# Shaping a minibinder for the ROK1 helicase

The target is the helicase ATP-binding domain of ROK1, an ATP-dependent RNA helicase from Kluyveromyces lactis. The site is a mostly helical surface where nonpolar side chains lie among acidic and basic ones.

Target sequence: IPILLHERDMIACAPTGSGKTLAFLIPLLQQIINDKTTVGLKGLIISPTKELANQIFIECSKLANKIYLDKKRPLQVALLSKSLSSKLKNKVISEDKYDIIISTPLRLITVVQEEALNLGKVKHLIFDEADKLFDKTFVEQTDDILSSCTDPHLRKTMFSATIPSNVEEIAQTIMNDPIRV

Starting 63-residue minibinder: DSEAYRALGFTREEYERELAEWRRVRRERRRALRRAGTPAAQRRLAETDRIYSILDPDYDPNA

Backbone model:
Amino acid sequence: IPILLHERDMIACAPTGSGKTLAFLIPLLQQIINDKTTVGLKGLIISPTKELANQIFIECSKLANKIYLDKKRPLQVALLSKSLSSKLKNKVISEDKYDIIISTPLRLITVVQEEALNLGKVKHLIFDEADKLFDKTFVEQTDDILSSCTDPHLRKTMFSATIPSNVEEIAQTIMNDPIRV
Amino acid sequence: DSEAYRALGFTREEYERELAEWRRVRRERRRALRRAGTPAAQRRLAETDRIYSILDPDYDPNA
């Protein structure tokens, strides 16, 4: 049970407002708690709008509030805003400061392409509203984000209100035998 | 569609500038991956080609 379920990718069909945020945040937080010694960005959550990203950030912050990692370092969660993007690009804030970042696609990938944030330590990549993230508007940015997460053990999770054939085919292309919920 | 930048937290001018710059850098990076020819570079290019082929049947990976 633990090995097969622990490392598997997941695709879930869940309507907006169904409480799906907890469904992906709890496993993400557990994975980070299980590896308290790795410093840097380990969880990455992509949402198609700033408003949805902010809602996820609020919920993630509530759950993370009292979680401590190695050497009593508190778990750090951030929403990637314009302000935070500038601070990362100008080296005012270390790229290793945050354990979890929530972002919209373009905001994130511009920070990554300027080498102000390295996605190589990301262990869990979550696409919220994947049917929107893998449409023509976002697919190039979403693909660049995925390609920048280079860890060979990367776990990918998709949450989507609908799973049309193109989303299903993309899931089959990028995921390894995903659990379907 | 013309209002998508607001949902992402951008002004129109900022969005257009950031999008154009990202596309320029992405194009340069893809050229660099093709020149490198390493197994890792080849895997990155191939996955992109598969994803784009699903969304666009006329996709040309060499364009």

The binder's helix 1 sits by target T49 and F138, helix 2 runs from target L106 toward D144, and helix 3 covers target V139 and I170. All structures and all gains or losses in binding are computed, and no experiment has checked them. Each round mutates the parent sequence, meaning the best design so far.

## Helix 2 and its neighbors

What happens when the starting binder takes F10A in its first loop, with W22Q and R26K in helix 2?

The combination is predicted to be neutral, so the parent sequence stays. A10 lets go of target L106 and R107, and Q22 keeps only I109 and Q113 from tryptophan's broad footprint. K26 holds the salt bridge to target D144 and adds one to D143, which may help offset those losses.

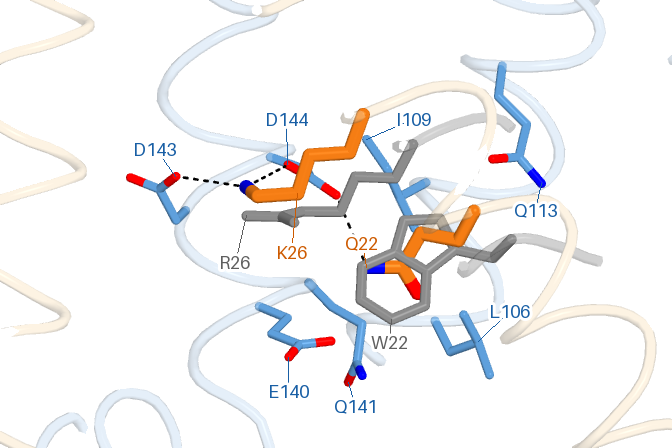
W22Q and R26K near target I109, Q113 and D144, with old side chains gray, new ones orange and target residues blue. Only one of the repeated predictions is pictured each time, with dashes for its possible hydrogen bonds; the discussion ignores those that don't recur across predictions.

How does W22M fare on its own?

It is predicted to bind far more tightly and becomes the parent sequence. Methionine gives up the hydrogen bond to target D144 but still rests against I109, E140 and Q141, while binder R23 and R26 make new contacts with target E140. A slim, flexible, nonpolar chain may let helix 2 settle better than the rigid ring does.

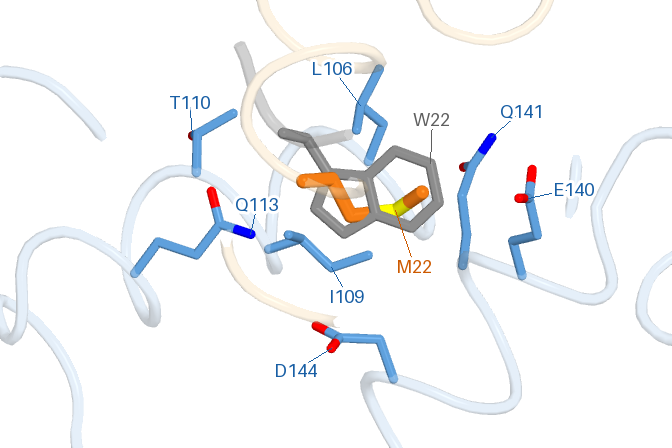
W22M among target I109, E140, Q141 and D144.

What follows from L8R in helix 1 together with R23A in helix 2?

The predicted effect is strongly negative. R8 still touches target T104 and F138 but leaves P105, and A23 loses the salt bridge to target E140. Either a long, charged chain in leucine's place or the missing charge pair could be responsible.

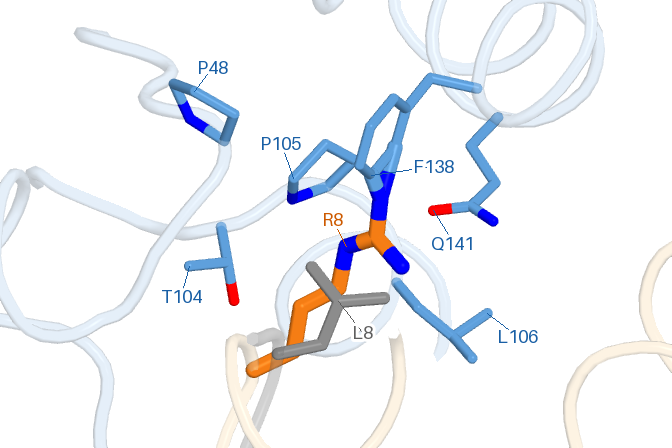
L8R beside target T104, P105 and F138.

## Along helix 3

Does it matter if E47Q removes a charge from helix 3?

The mutation is predicted to be neutral. The side chain shifts from target T173 to neighboring I174, suggesting that its charge contributes little here.

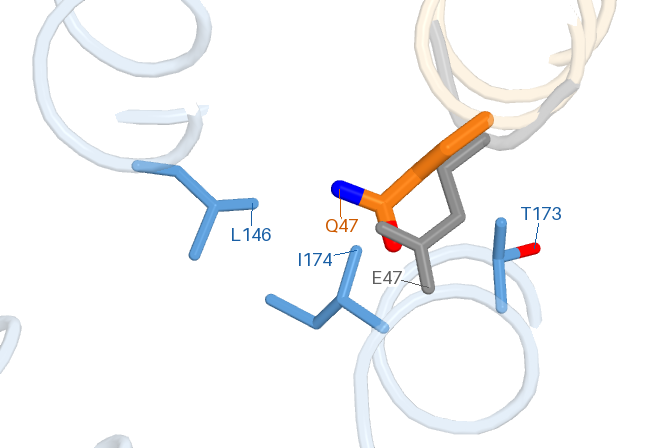
E47Q with target T173 and I174.

What about L55T, at the end of the same helix?

Predicted binding is about unchanged. Threonine keeps target V139 and trades I170 for D135, K136 and a hydrogen bond to the F134 backbone. Binder R23 and R26 lose some contacts, so gains and losses may cancel.

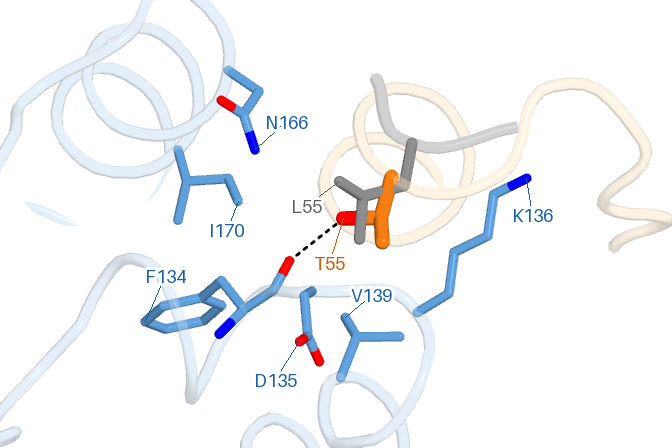
L55T near target F134, K136 and V139.

Suppose E47Q returns alongside R35A in helix 2?

The pair performs on a par with the parent sequence in silico. Q47 again moves from target T173 to I174, and binder position 35 has no lasting contact as either arginine or alanine.

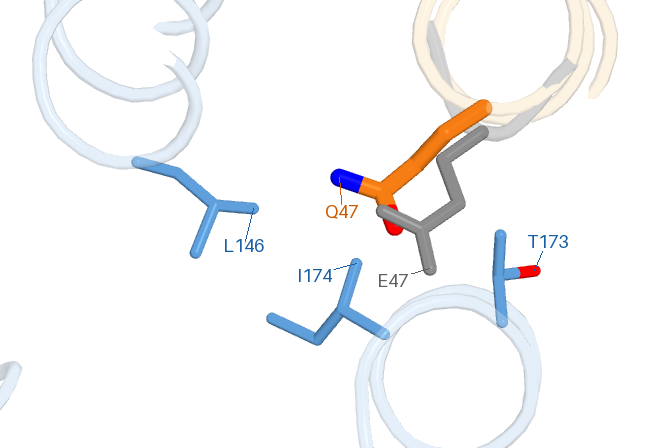
E47Q facing target L146, T173 and I174.

How does the binder respond to D1N at its N-terminus, with I51M and L55D in helix 3?

The set is predicted to diminish binding sharply, and no reliable bound structure emerges. In the parent sequence, D1 only grazes target T137, whereas I51 and L55 cover target V139, I170 and I174. Placing aspartate against that nonpolar surface is plausibly costly, though this round cannot single it out.

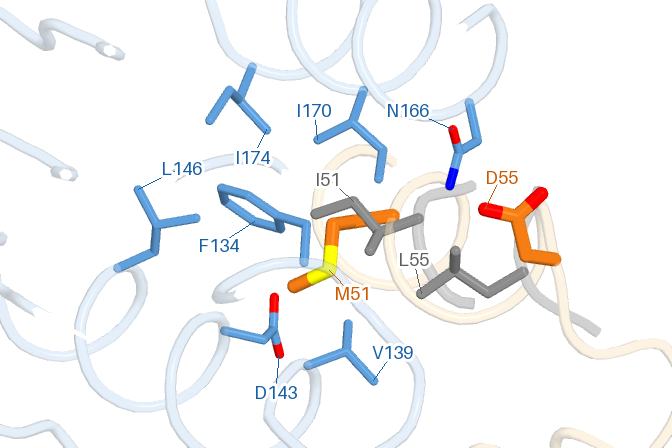
I51M and L55D, laid onto the parent's pose, near target V139, I170 and I174.

## Across the three helices

What is the effect of L8Q in helix 1 plus E18Y in helix 2?

The pair is predicted to boost binding and is carried forward. Q8 gives up packing against target P105 and F138 but forms hydrogen bonds to the L106 backbone and Q141, as a neutral amide is well suited to do. Y18 meets target L106 and T110, as glutamate does, with a broader nonpolar face. Either mutation could supply the gain.

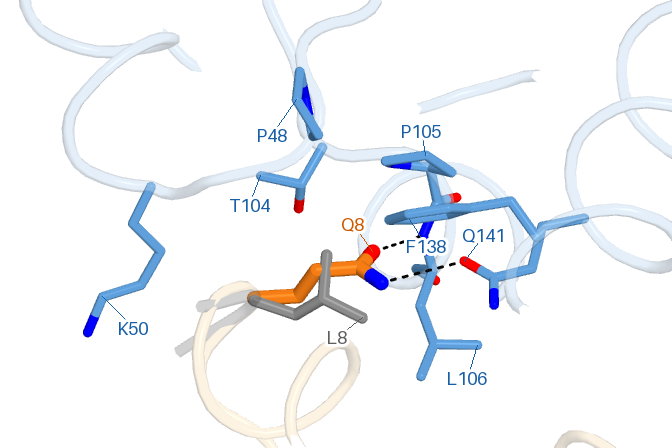
L8Q beside target T104, L106 and Q141.

How does Y52M in helix 3 compare?

Its predicted effect is neutral, and it is not kept. Methionine touches the same target residues as tyrosine, V139, E140 and D143, so the aromatic ring appears dispensable.

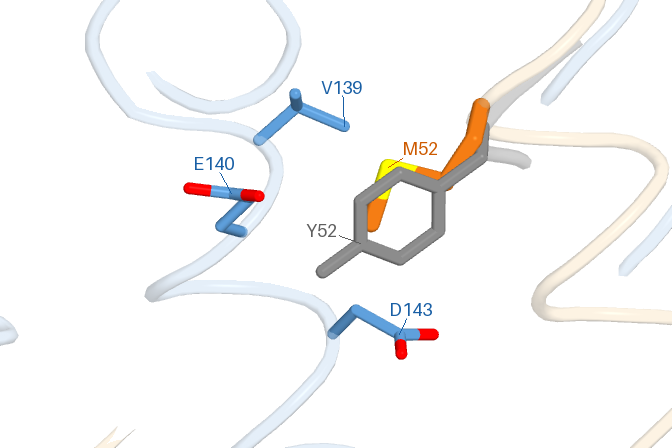
Y52M with target V139, E140 and D143.

What does R29K do in helix 2?

It underperforms in silico. Arginine pairs with target D143 and hydrogen-bonds to S147, while lysine pairs only with D144. Since the charge is unchanged, the difference may lie in arginine's longer reach and additional hydrogen-bond donors.

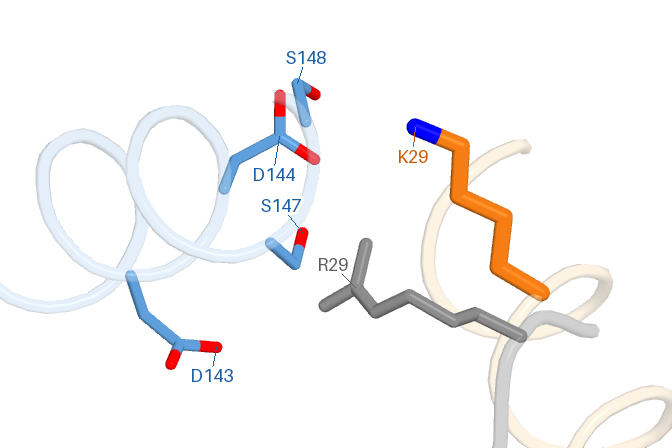
R29K near target D143, D144 and S147.

What if helix 3 takes E47L, Y52M and L55A together?

The trio is predicted to be beneficial, and all three enter the parent sequence. L47 rests on target T173, which glutamate only brushes. M52 keeps target V139 and E140, and A55 retains V139 while releasing F134, D135 and I170. Y52M alone is predicted to be neutral, so the gain probably involves the other two mutations or the combination.

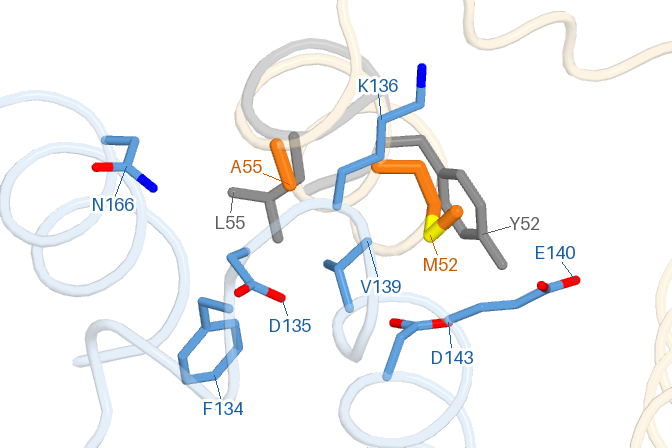
L55A and Y52M around target F134, V139 and E140.

## The rim and center of the site

How do A7L in helix 1, F10I in the loop and R23D in helix 2 work out?

The variant is predicted to bind far more weakly. L7 and I10 preserve their positions' contacts, but D23 loses the salt bridge to target E140 and may repel it. Both rounds that remove binder R23 fare badly, which points toward that charge pair, although neither isolates it.

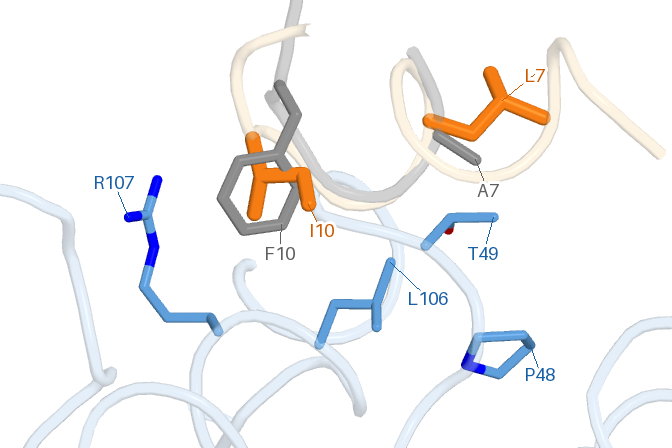
A7L and F10I near target T49, L106 and R107.

And one mutation in each helix, A7G, L19Y and R50S?

The net predicted effect is neutral. G7 stops packing against target T49 but keeps its backbone hydrogen bond with K50. Y19 adds a hydrogen bond to target E140, perhaps balancing the salt bridge to target E169 that binder S50 cannot make.

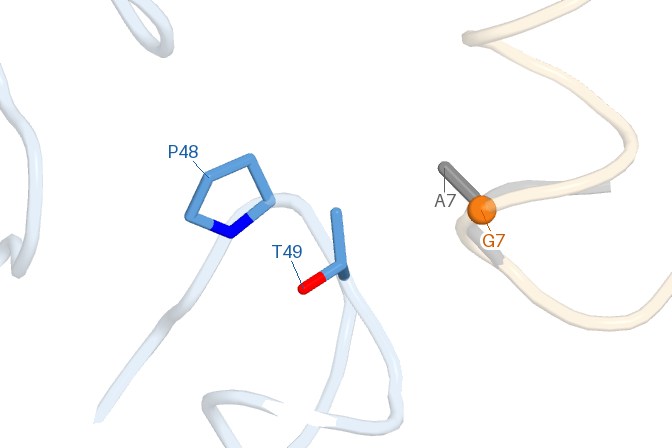
A7G next to target P48 and T49.

What comes of R6D in helix 1, with R26F and R29V in helix 2?

They are predicted to be highly deleterious, and the binder can no longer be placed with confidence. In the parent sequence, R6 merely skims target K50, but R26 pairs with target E140, D143 and D144, and R29 with D144. Nonpolar replacements would leave those acids short of partners, a likely cause.

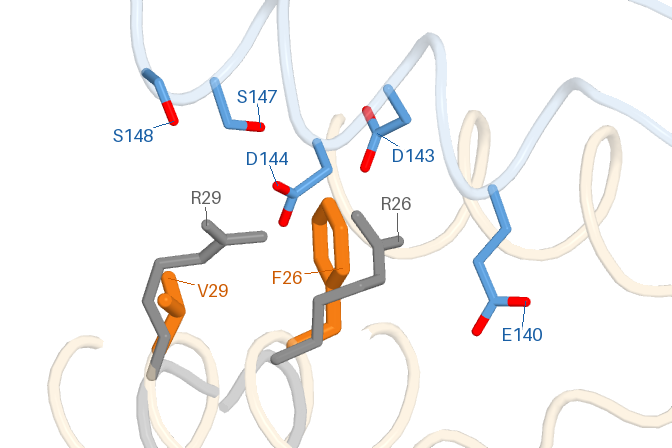
R26F and R29V, superimposed on the parent's pose, with target E140, D143 and D144.

Does A7E in helix 1 change the picture?

Binding is predicted to stay about level. E7 keeps the contacts with target T49 and K50 and adds a salt bridge to K132. The contacts alone do not explain why that bridge brings no gain.

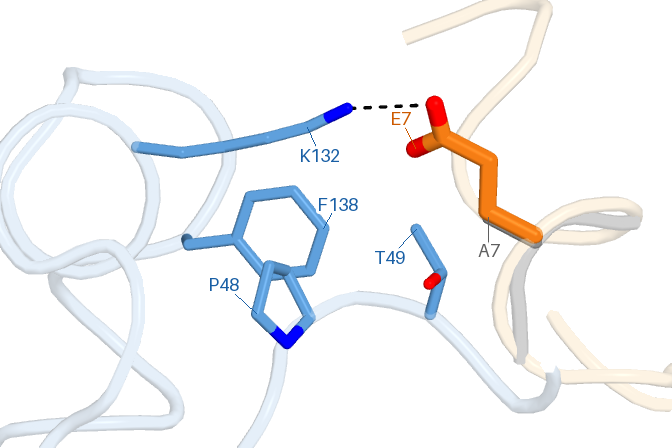
A7E near target T49 and K132.

Where do R26Y in helix 2 and R50Q and A55L in helix 3 lead?

The variant underperforms badly in silico, with no dependable bound arrangement. The parent's R50 pairs with target E169, and its A55 touches target V139. Earlier designs tolerate serine at binder position 50 and leucine at 55, so suspicion falls on losing the salt bridges from R26 to the target's acids.

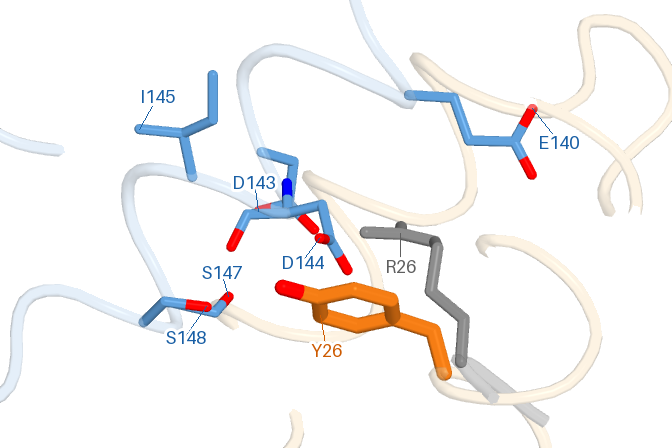
R26Y, placed on the parent's pose, facing target E140, D143 and D144.

How does A7D behave in helix 1?

It is predicted to be neutral. Like alanine, aspartate touches target T49 and shares a backbone hydrogen bond with K50. That bond needs no particular side chain, which may explain the position's tolerance.

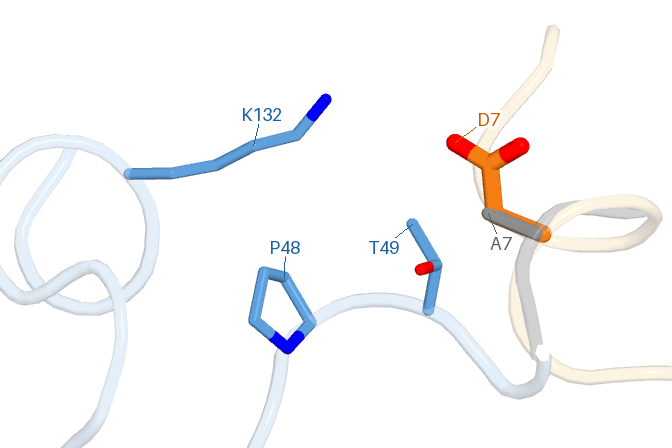
A7D with target P48, T49 and K132.

What results from L19V in helix 2, I51V in helix 3 and D58E in the tail?

Predicted binding hardly moves. V19 loses target Q141, and V51 keeps target F134 but loses I170 and I174. E58 turns a glancing contact with target K136 into a salt bridge, possibly compensating.

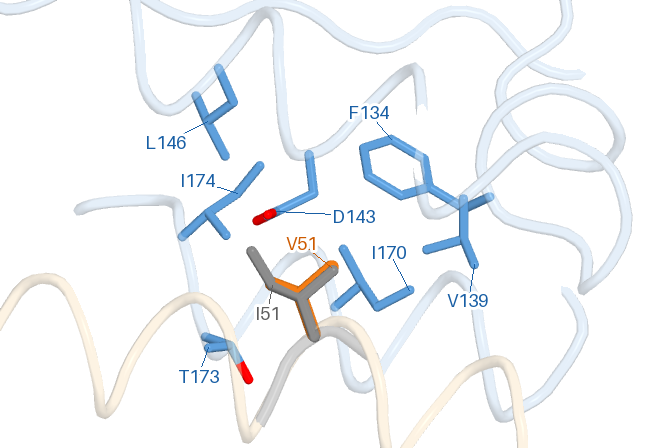
I51V among target F134, I170 and I174.

## The whole interface

The best design carries L8Q, E18Y, W22M, E47L, Y52M and L55A, and is predicted to bind far more tightly than the start.

Its sequence: DSEAYRAQGFTREEYERYLAEMRRVRRERRRALRRAGTPAAQRRLALTDRIMSIADPDYDPNA

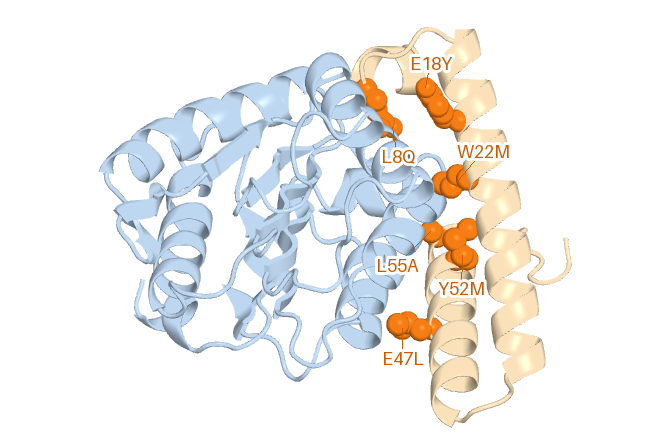
The final complex, with the target pale blue, the binder pale orange and side chains that differ from the start as orange spheres.

The predictions favor a helix 2 that offers arginines at 23, 26 and 29 to target E140, D143 and D144. Only position 29 is tested alone, and there even lysine falls short. At binder position 22, methionine against target I109 and Q141 is strongly preferred to tryptophan.

Around that center, they favor hydrogen-bonding Q8 together with aromatic Y18 near target L106, and a nonpolar helix 3 face of L47, I51, M52 and A55 over target V139, I170 and T173. Binder position 7 accepts alanine or either acid. The predictions argue against stripping those helix 2 arginines and, on evidence from combined mutations only, against arginine at binder position 8 or aspartate at 55.